# Side-chain swaps in a minibinder against a cyanobacterial nucleic acid-binding protein

A helical surface that mixes leucines with charged side chains poses a chemical problem: a binder must cover the nonpolar groups while leaving nearby charges either paired or wet. Here that surface belongs to a nucleic acid-binding protein from Cyanophyceae, and its partner is a 68-residue minibinder.

Target sequence: MIVVSNTSPINNLASVNQLNLLQQLYESIIIPEAVYRELTTVPVAGSQEVQTLSWFKKQNITNTKLVENLNLEVDRGEAKAITLALEINAELLLIDERLGRIVASRLGIEFTGVLGVLLEAKSKGLIAQVKPLLDHLRISGFWMREQLYNQVLNLANE

Starting binder: NKKEETIEYQKKRVKKALEKNLPEKKAEEIYKEFLVKLKEKAKEVSEKNFTKEIYLFSLSFLFEKLKN

Predicted structure:
């Protein structure tokens, strides 16, 4: 399965010590060089893991024209992740940003985010409960409306 | 219908972007060019890829007109 990730899902999963869910669900994660730099320039959650774990794979994008076109609607990091997903025919894009998900949808790219990863992980029995991880994400600064929080718990049967 | 919604969305988005970045007369001239080319492109695109191809076409058109 070919999976590309933006910065936010990696940082968020690492902040709740669940980065290994990505290997368990998808085997390997491809990240743009720009995402690698965002994670490794300063000491953030996930920085060491993307440098040391063999199932994180860096890849450059080649279609810089598409990056510039997409940058009219999303930030440059998101544009690079979306472009890479198209270039390598990714089956899934991990992206949390609302505008990036809208653009991915228009391009026919399947996507999920950190919350979707947690829900799938529970569905497959990789985690027992989503709620403690959601609460940890909120404390760590992952913003979600109360309505979204409750919707995720309902989907998880919690 | 999805095709019509896609077309109208891109018309609106391109018009707003041109008006924001160019003098009124120039923006109007380029928008008229866009409408002609959009109509031609829409005839070429299969139903399955319609939203994607129209979106990419509109982005590429807009970038070409605004990069200078």
């Amino acid at each position: 399965m070919i999976v590309v990730s933006n910065t936010s899902p990696i940082n968020n999963l690492a902040s709740v010590n669940q980065l290994n869910l990505l290997q368990q669900l998808y085997e390997s994660i491809i990240i743009p060089e720009a995402v690698y730099r965002e994670l490794t320039t300063v000491p953030v959650a996930g920085s060491q893991e993307v440098q040391t774990l063999s199932w994180f794979k860096k890849q450059n994008i080649t279609n810089t024209k598409l990056v510039e076109n997409l940058n009219l609607e999303v930030d440059r990091g998101e544009a690079k992740a979306i472009t890479l997903a198209l270039e390598i025919n990714a089956e899934l894009l991990l992206i949390d940003e609302r505008l990036g998900r809208i653009v991915a949808s228009r391009l026919g790219i399947e996507f999920t985010g950190v919350l979707g990863v947690l829900l799938e992980a529970k569905s497959k029995g990789l985690i027992a409960q989503v709620k403690p991880l959601l609460d940890h994400l909120r404390i760590s600064g992952f913003w979600m409306r109360e309505q979204l929080y409750n919707q995720v718990l309902n989907l998880a049967n919690e | 219908n999805k095709k019509e919604e896609t077309i109208e969305y891109q018309k609106k988005r391109v018009k707003k972007a041109l008006e924001k970045n160019l003098p009124e007369k120039k923006a109007e001239e380029i928008y008229k060019e866009f409408l002609v080319k959009l109509k031609e492109k829409a005839k070429e695109v299969s139903e399955k890829n319609f939203t994607k191809e129209i979106y990419l076409f509109s982005l590429s058109f807009l970038f070409e007109k605004l990069k200078n």

All structures and effects below are computed predictions, and none has been checked by experiment. Each mutant carries swaps in the binder and is compared with the baseline, the best design so far, from which it is made.

## 1. Lys39 to Glu

Swapping Lys39 to Glu leaves predicted binding about the same. With or without this charge reversal in helix 2, the binder cannot be placed reliably on the target. The starting design remains the baseline.

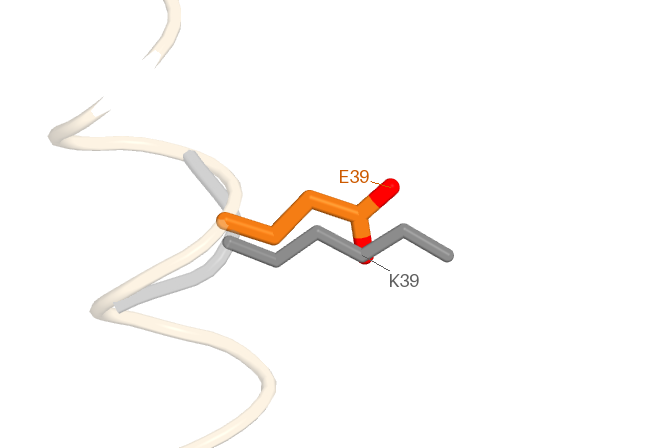
Lys39 to Glu, with no target residue near enough to draw; close-ups show old side chains in gray, new ones in orange and target residues in blue. Throughout, dashed lines are the polar contacts of just the one model drawn; some don't hold up in repeat predictions, and the text doesn't count them.

## 2. Glu33 to Thr, Glu64 to Leu

Together, Glu33 to Thr and Glu64 to Leu are predicted to impair binding. Helices 2 and 3 each lose an acid, but no dependable contacts explain the decline. Neither swap is kept.

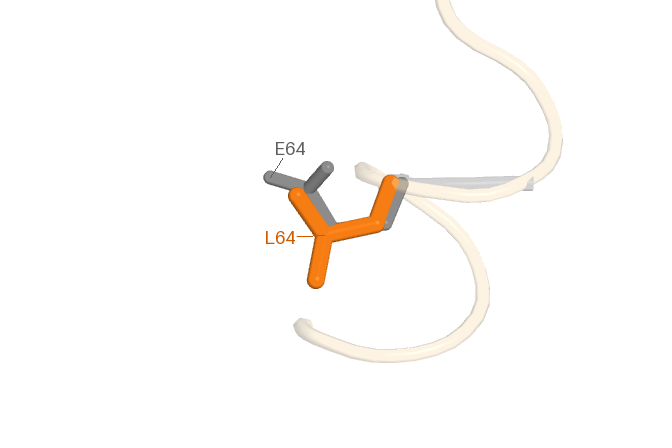
Glu64 to Leu, with the old binder overlaid on the new pose and no target residue within drawing range.

## 3. Arg13 to Glu, Tyr55 to Phe

Combining Arg13 to Glu with Tyr55 to Phe is expected to hurt, so the baseline stands. The swaps reverse a charge in helix 1 and remove a hydroxyl in helix 3. Placement stays uncertain, leaving the cause unresolved.

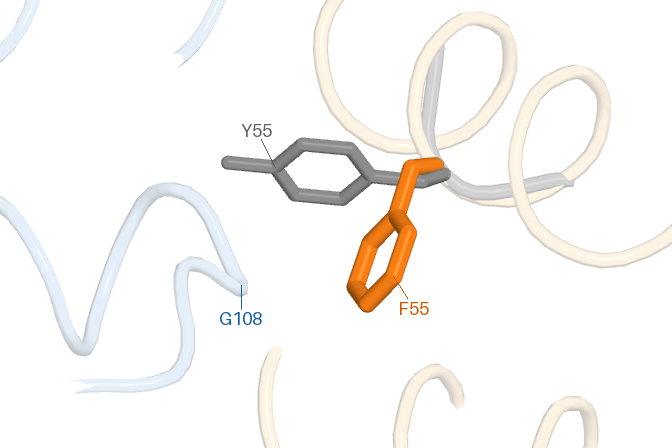
Tyr55 to Phe near target Gly108, with the old binder overlaid on the new pose.

## 4. Arg13 to Leu, Leu56 to Phe

Arg13 to Leu plus Leu56 to Phe is predicted to impair binding and is set aside. Both swaps add nonpolar surface, yet the binder still finds no well-defined position from which to infer a reason.

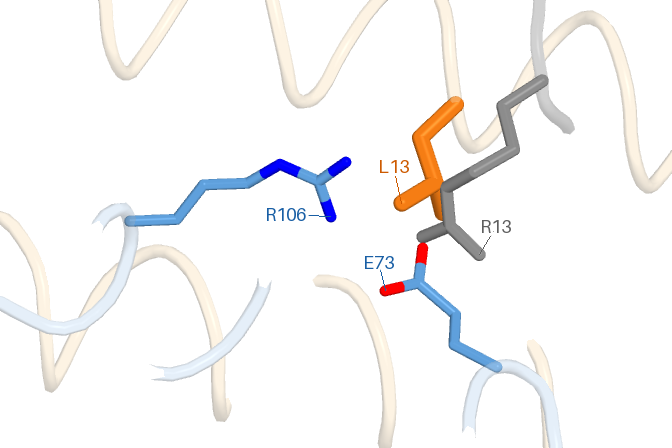
Arg13 to Leu with target Glu73 and Arg106.

## 5. Thr6 to Asp, Thr51 to Arg

Pairing Thr6 to Asp with Thr51 to Arg is predicted to improve binding, and this mutant becomes the baseline. A defined complex now emerges. Binder Arg51 in helix 3 lies against target Arg106, while Asp6 in helix 1 has no consistent partner. Arginines can stack their flat ends despite sharing a charge, which may contribute, but neither swap can be credited alone.

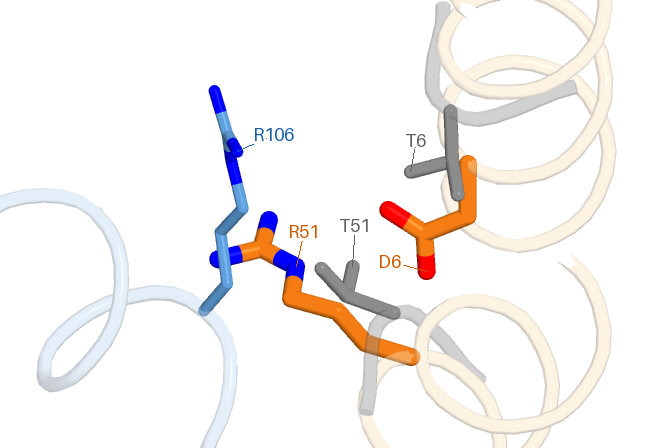
Thr51 to Arg and Thr6 to Asp with target Arg106.

## 6. Tyr55 to His, Phe63 to Glu

Tyr55 to His with Phe63 to Glu is expected to hurt greatly. In the baseline, Tyr55 hydrogen-bonds to target Glu73 and nestles against it, Val103, Arg106 and Leu107. Binder Phe63 covers target Glu68, Asn69 and Leu72. The mutant loses its defined placement and is dropped. Histidine may fall short of tyrosine's reach, and glutamate may repel target Glu68.

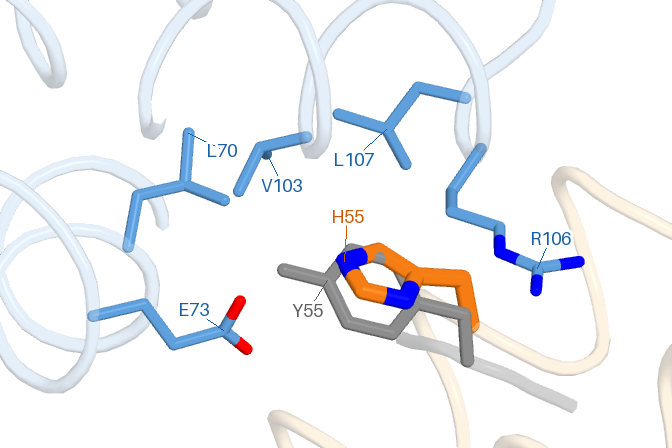
Tyr55 to His among target Leu70, Glu73, Val103, Arg106 and Leu107.

## 7. Lys12 to Glu

Predicted binding is essentially unchanged by Lys12 to Glu. Neither side chain engages the target consistently, which probably explains why helix 1 tolerates this charge reversal. The baseline keeps Lys12.

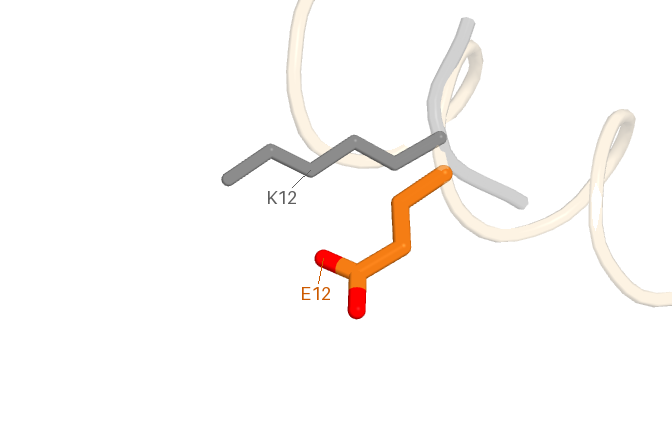
Lys12 to Glu, with no target residue close enough to show.

## 8. Tyr9 to Arg

Tyr9 to Arg is expected to make little difference and is not adopted. Tyrosine touches and hydrogen-bonds to target Arg106, whereas arginine makes no lasting contact. Elsewhere, binder Glu64 gains a salt bridge to target Lys65, which may offset the loss.

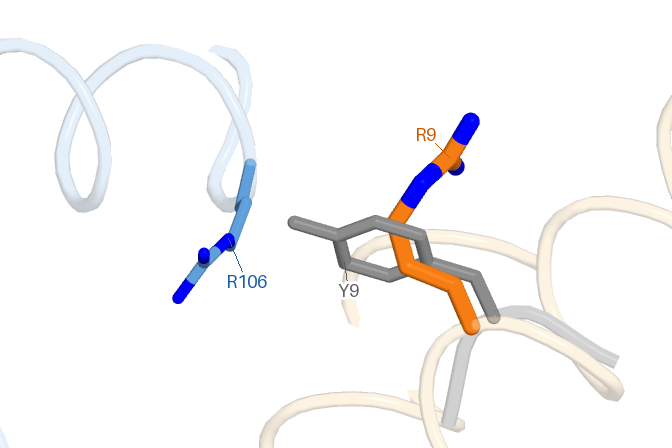
Tyr9 to Arg with target Arg106.

## 9. Ala17 to Ile, Tyr55 to Arg

Ala17 to Ile alongside Tyr55 to Arg is predicted to impair binding severely. The complex becomes uncertain, and both swaps are discarded. Ala17 has no regular target contact, so the likelier cause is at position 55, where arginine replaces a well-packed ring and would bring positive charge toward target Arg106.

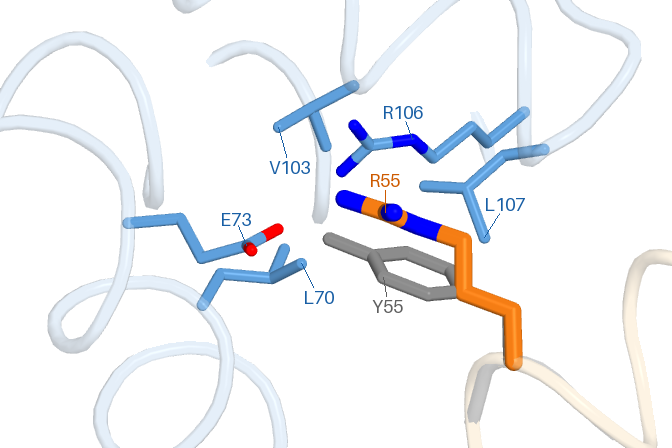
Tyr55 to Arg overlaid on the earlier pose, with target Leu70, Glu73, Val103, Arg106 and Leu107.

## 10. Arg13 to Lys, Lys39 to Glu

Arg13 to Lys with Lys39 to Glu is expected to help, and both enter the baseline. Lysine preserves arginine's salt bridge to target Glu73 without its close approach to the positive target Arg106. Position 39 makes no steady contact before or after. Reduced repulsion is plausible, although this mutant does not separate the swaps.

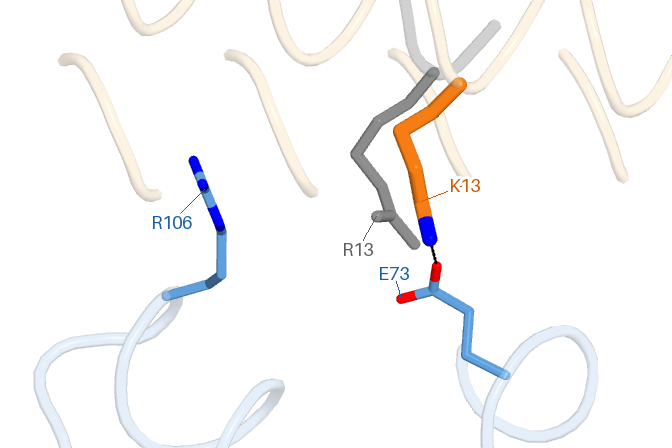
Arg13 to Lys with target Glu73 and Arg106.

## 11. Tyr55 to His, Phe63 to Arg

The combination of Tyr55 to His and Phe63 to Arg is predicted to impair binding sharply and is rejected. It removes the tyrosine bonded to target Glu73 and the phenyl ring on target Glu68 and Leu72, leaving no reliable arrangement. Either charge at position 63 fares poorly alongside His55, suggesting that losing one or both original rings matters more than the charge introduced.

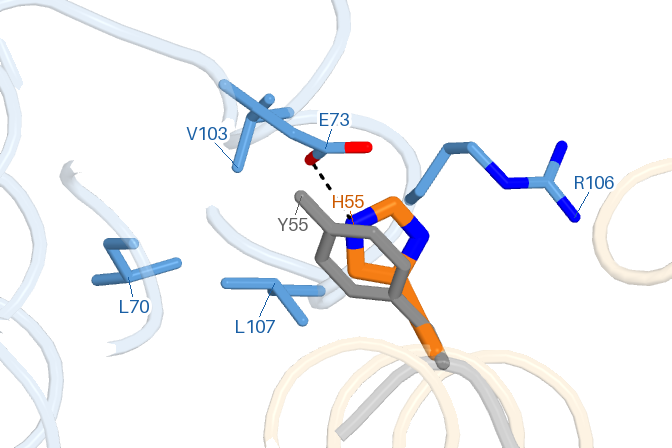
Tyr55 to His with target Leu70, Glu73, Val103, Arg106 and Leu107.

## 12. Tyr9 to Lys, Leu56 to Asp

Tyr9 to Lys plus Leu56 to Asp is expected to hurt badly, and the baseline holds. The original residues rest on target Arg106 and Leu107, respectively, while the mutant has no settled position. Since position 9 tolerates arginine in mutant 8, the stronger suspect is aspartate, whose charge is costly to bury against a leucine.

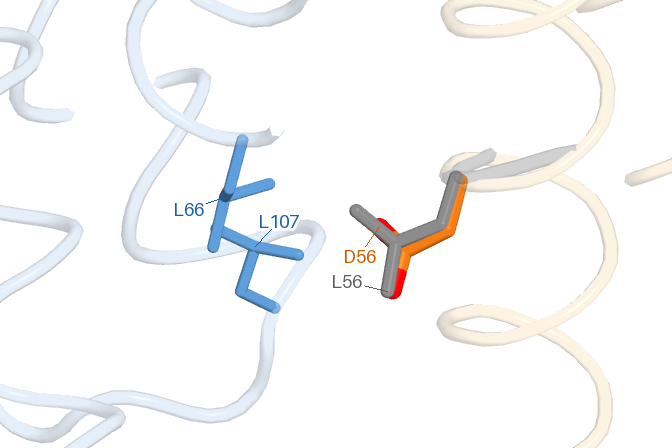
Leu56 to Asp overlaid on the earlier pose, with target Leu66 and Leu107.

## 13. Lys13 to Arg

Returning Lys13 to Arg is predicted to impair binding, so lysine stays. Because binder Glu39 remains, this mutant isolates a preference for lysine at position 13. Both side chains form a salt bridge with target Glu73, and the contacts here do not explain the difference.

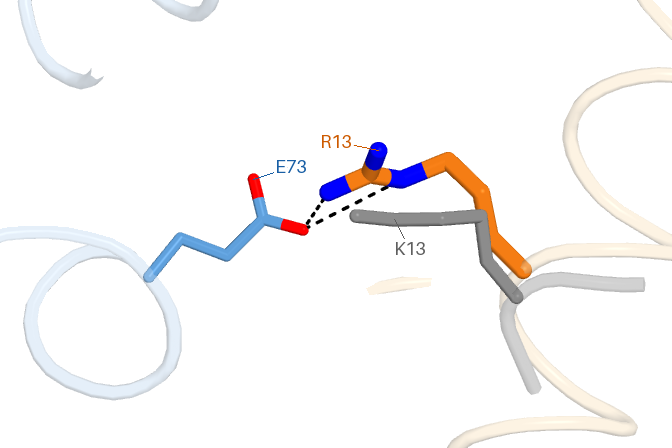
Lys13 to Arg with target Glu73.

## 14. Lys52 to Tyr

On its own, Lys52 to Tyr is expected to hurt greatly. Lysine lies along target Leu107, presumably using its hydrocarbon stem, but with tyrosine the binder's placement becomes unreliable. A broad, rigid ring may not fit where a slender chain does. Lys52 is retained.

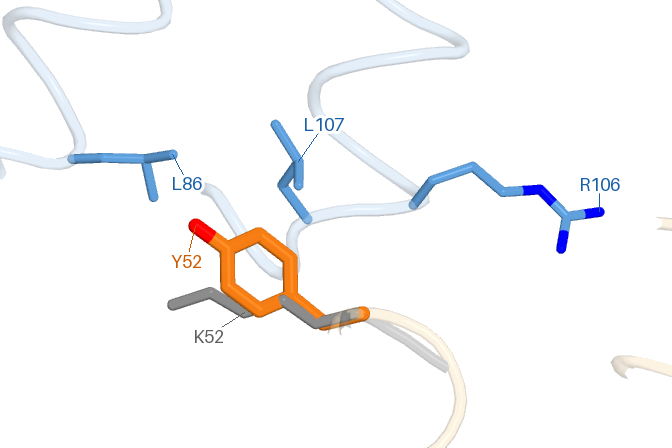
Lys52 to Tyr overlaid on the earlier pose, with target Leu86, Arg106 and Leu107.

## 15. Lys13 to Gln, Phe63 to Ile

Lys13 to Gln with Phe63 to Ile is predicted to impair binding severely. No clear complex remains, and neither swap carries forward. Neutral glutamine cannot form the salt bridge to target Glu73, and branched isoleucine may cover target Glu68 and Leu72 less well than a flat ring. Either loss could dominate.

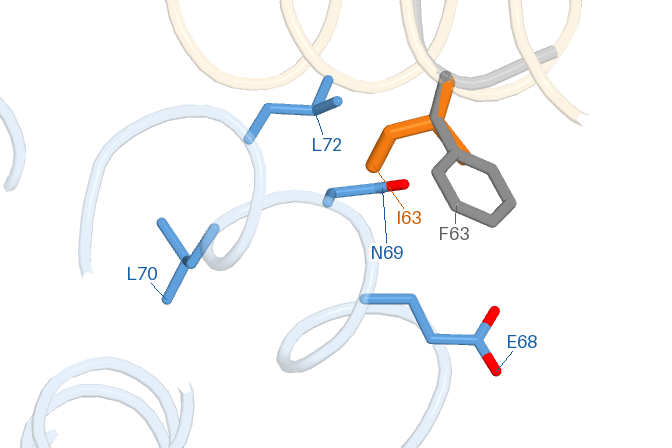
Phe63 to Ile overlaid on the earlier pose, with target Glu68, Asn69, Leu70 and Leu72.

## 16. Gln10 to Asn

Shortening Gln10 to Asn is predicted to improve binding greatly, and the swap is kept. Both amides only graze target Arg106. Elsewhere, binder Lys13 gains packing against target Glu73 as binder Tyr55 loses it, and binder Leu59 loses its packing with target Leu72. The interface may resettle subtly, but these shifts do not explain so large a gain.

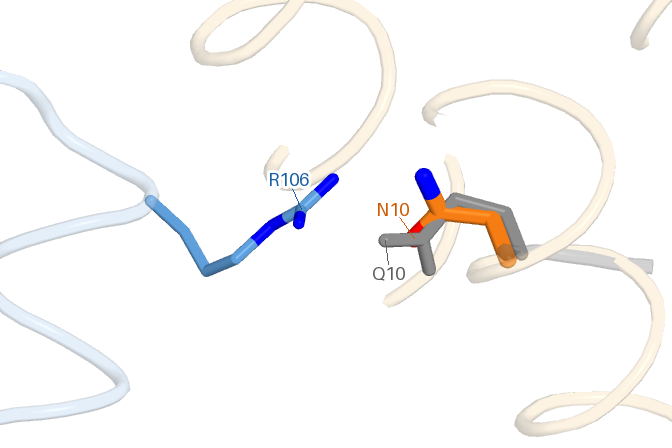
Gln10 to Asn with target Arg106.

## What the target wants from a binder

The best design overall is mutant 16, which carries Thr6 to Asp, Gln10 to Asn, Arg13 to Lys, Lys39 to Glu and Thr51 to Arg. It is predicted to bind far better than the start, with a confidently modelled interface.

Final binder: NKKEEDIEYNKKKVKKALEKNLPEKKAEEIYKEFLVKLEEKAKEVSEKNFRKEIYLFSLSFLFEKLKN

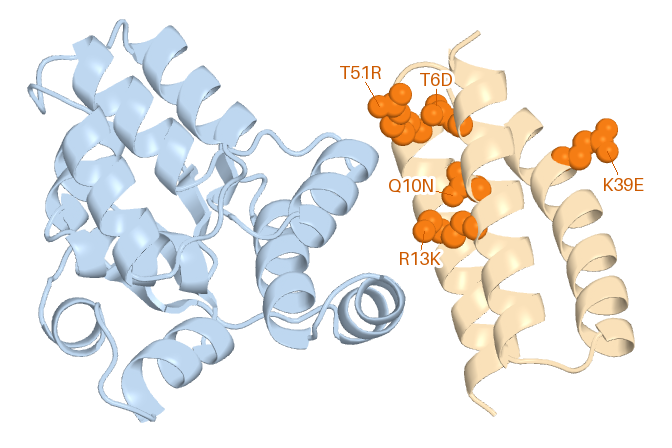
The final complex, with the target in pale blue, the binder in pale orange and side chains that differ from the start as orange spheres.

The predictions favor a helix 3 face with aromatic and aliphatic surface. Binder Tyr55 hydrogen-bonds to target Glu73 while lying against Arg106 and Leu107. The binder's flexible Lys52 and nonpolar Leu56 also meet target Leu107. Further along, binder Leu59 covers target Asn69, Leu70 and Glu73, and binder Phe63 rests on target Glu68.

Beside this face, they favor lysine over arginine at binder position 13, paired with target Glu73, and the shorter amide at position 10. Target Arg106 forms a salt bridge with binder Asp6 in the final complex and is flanked by binder Arg51 and the apparently replaceable Tyr9.

The predictions disfavor tyrosine at position 52. They also argue against an acid at 56 and against replacing Tyr55 or Phe63, although that evidence comes only from paired swaps.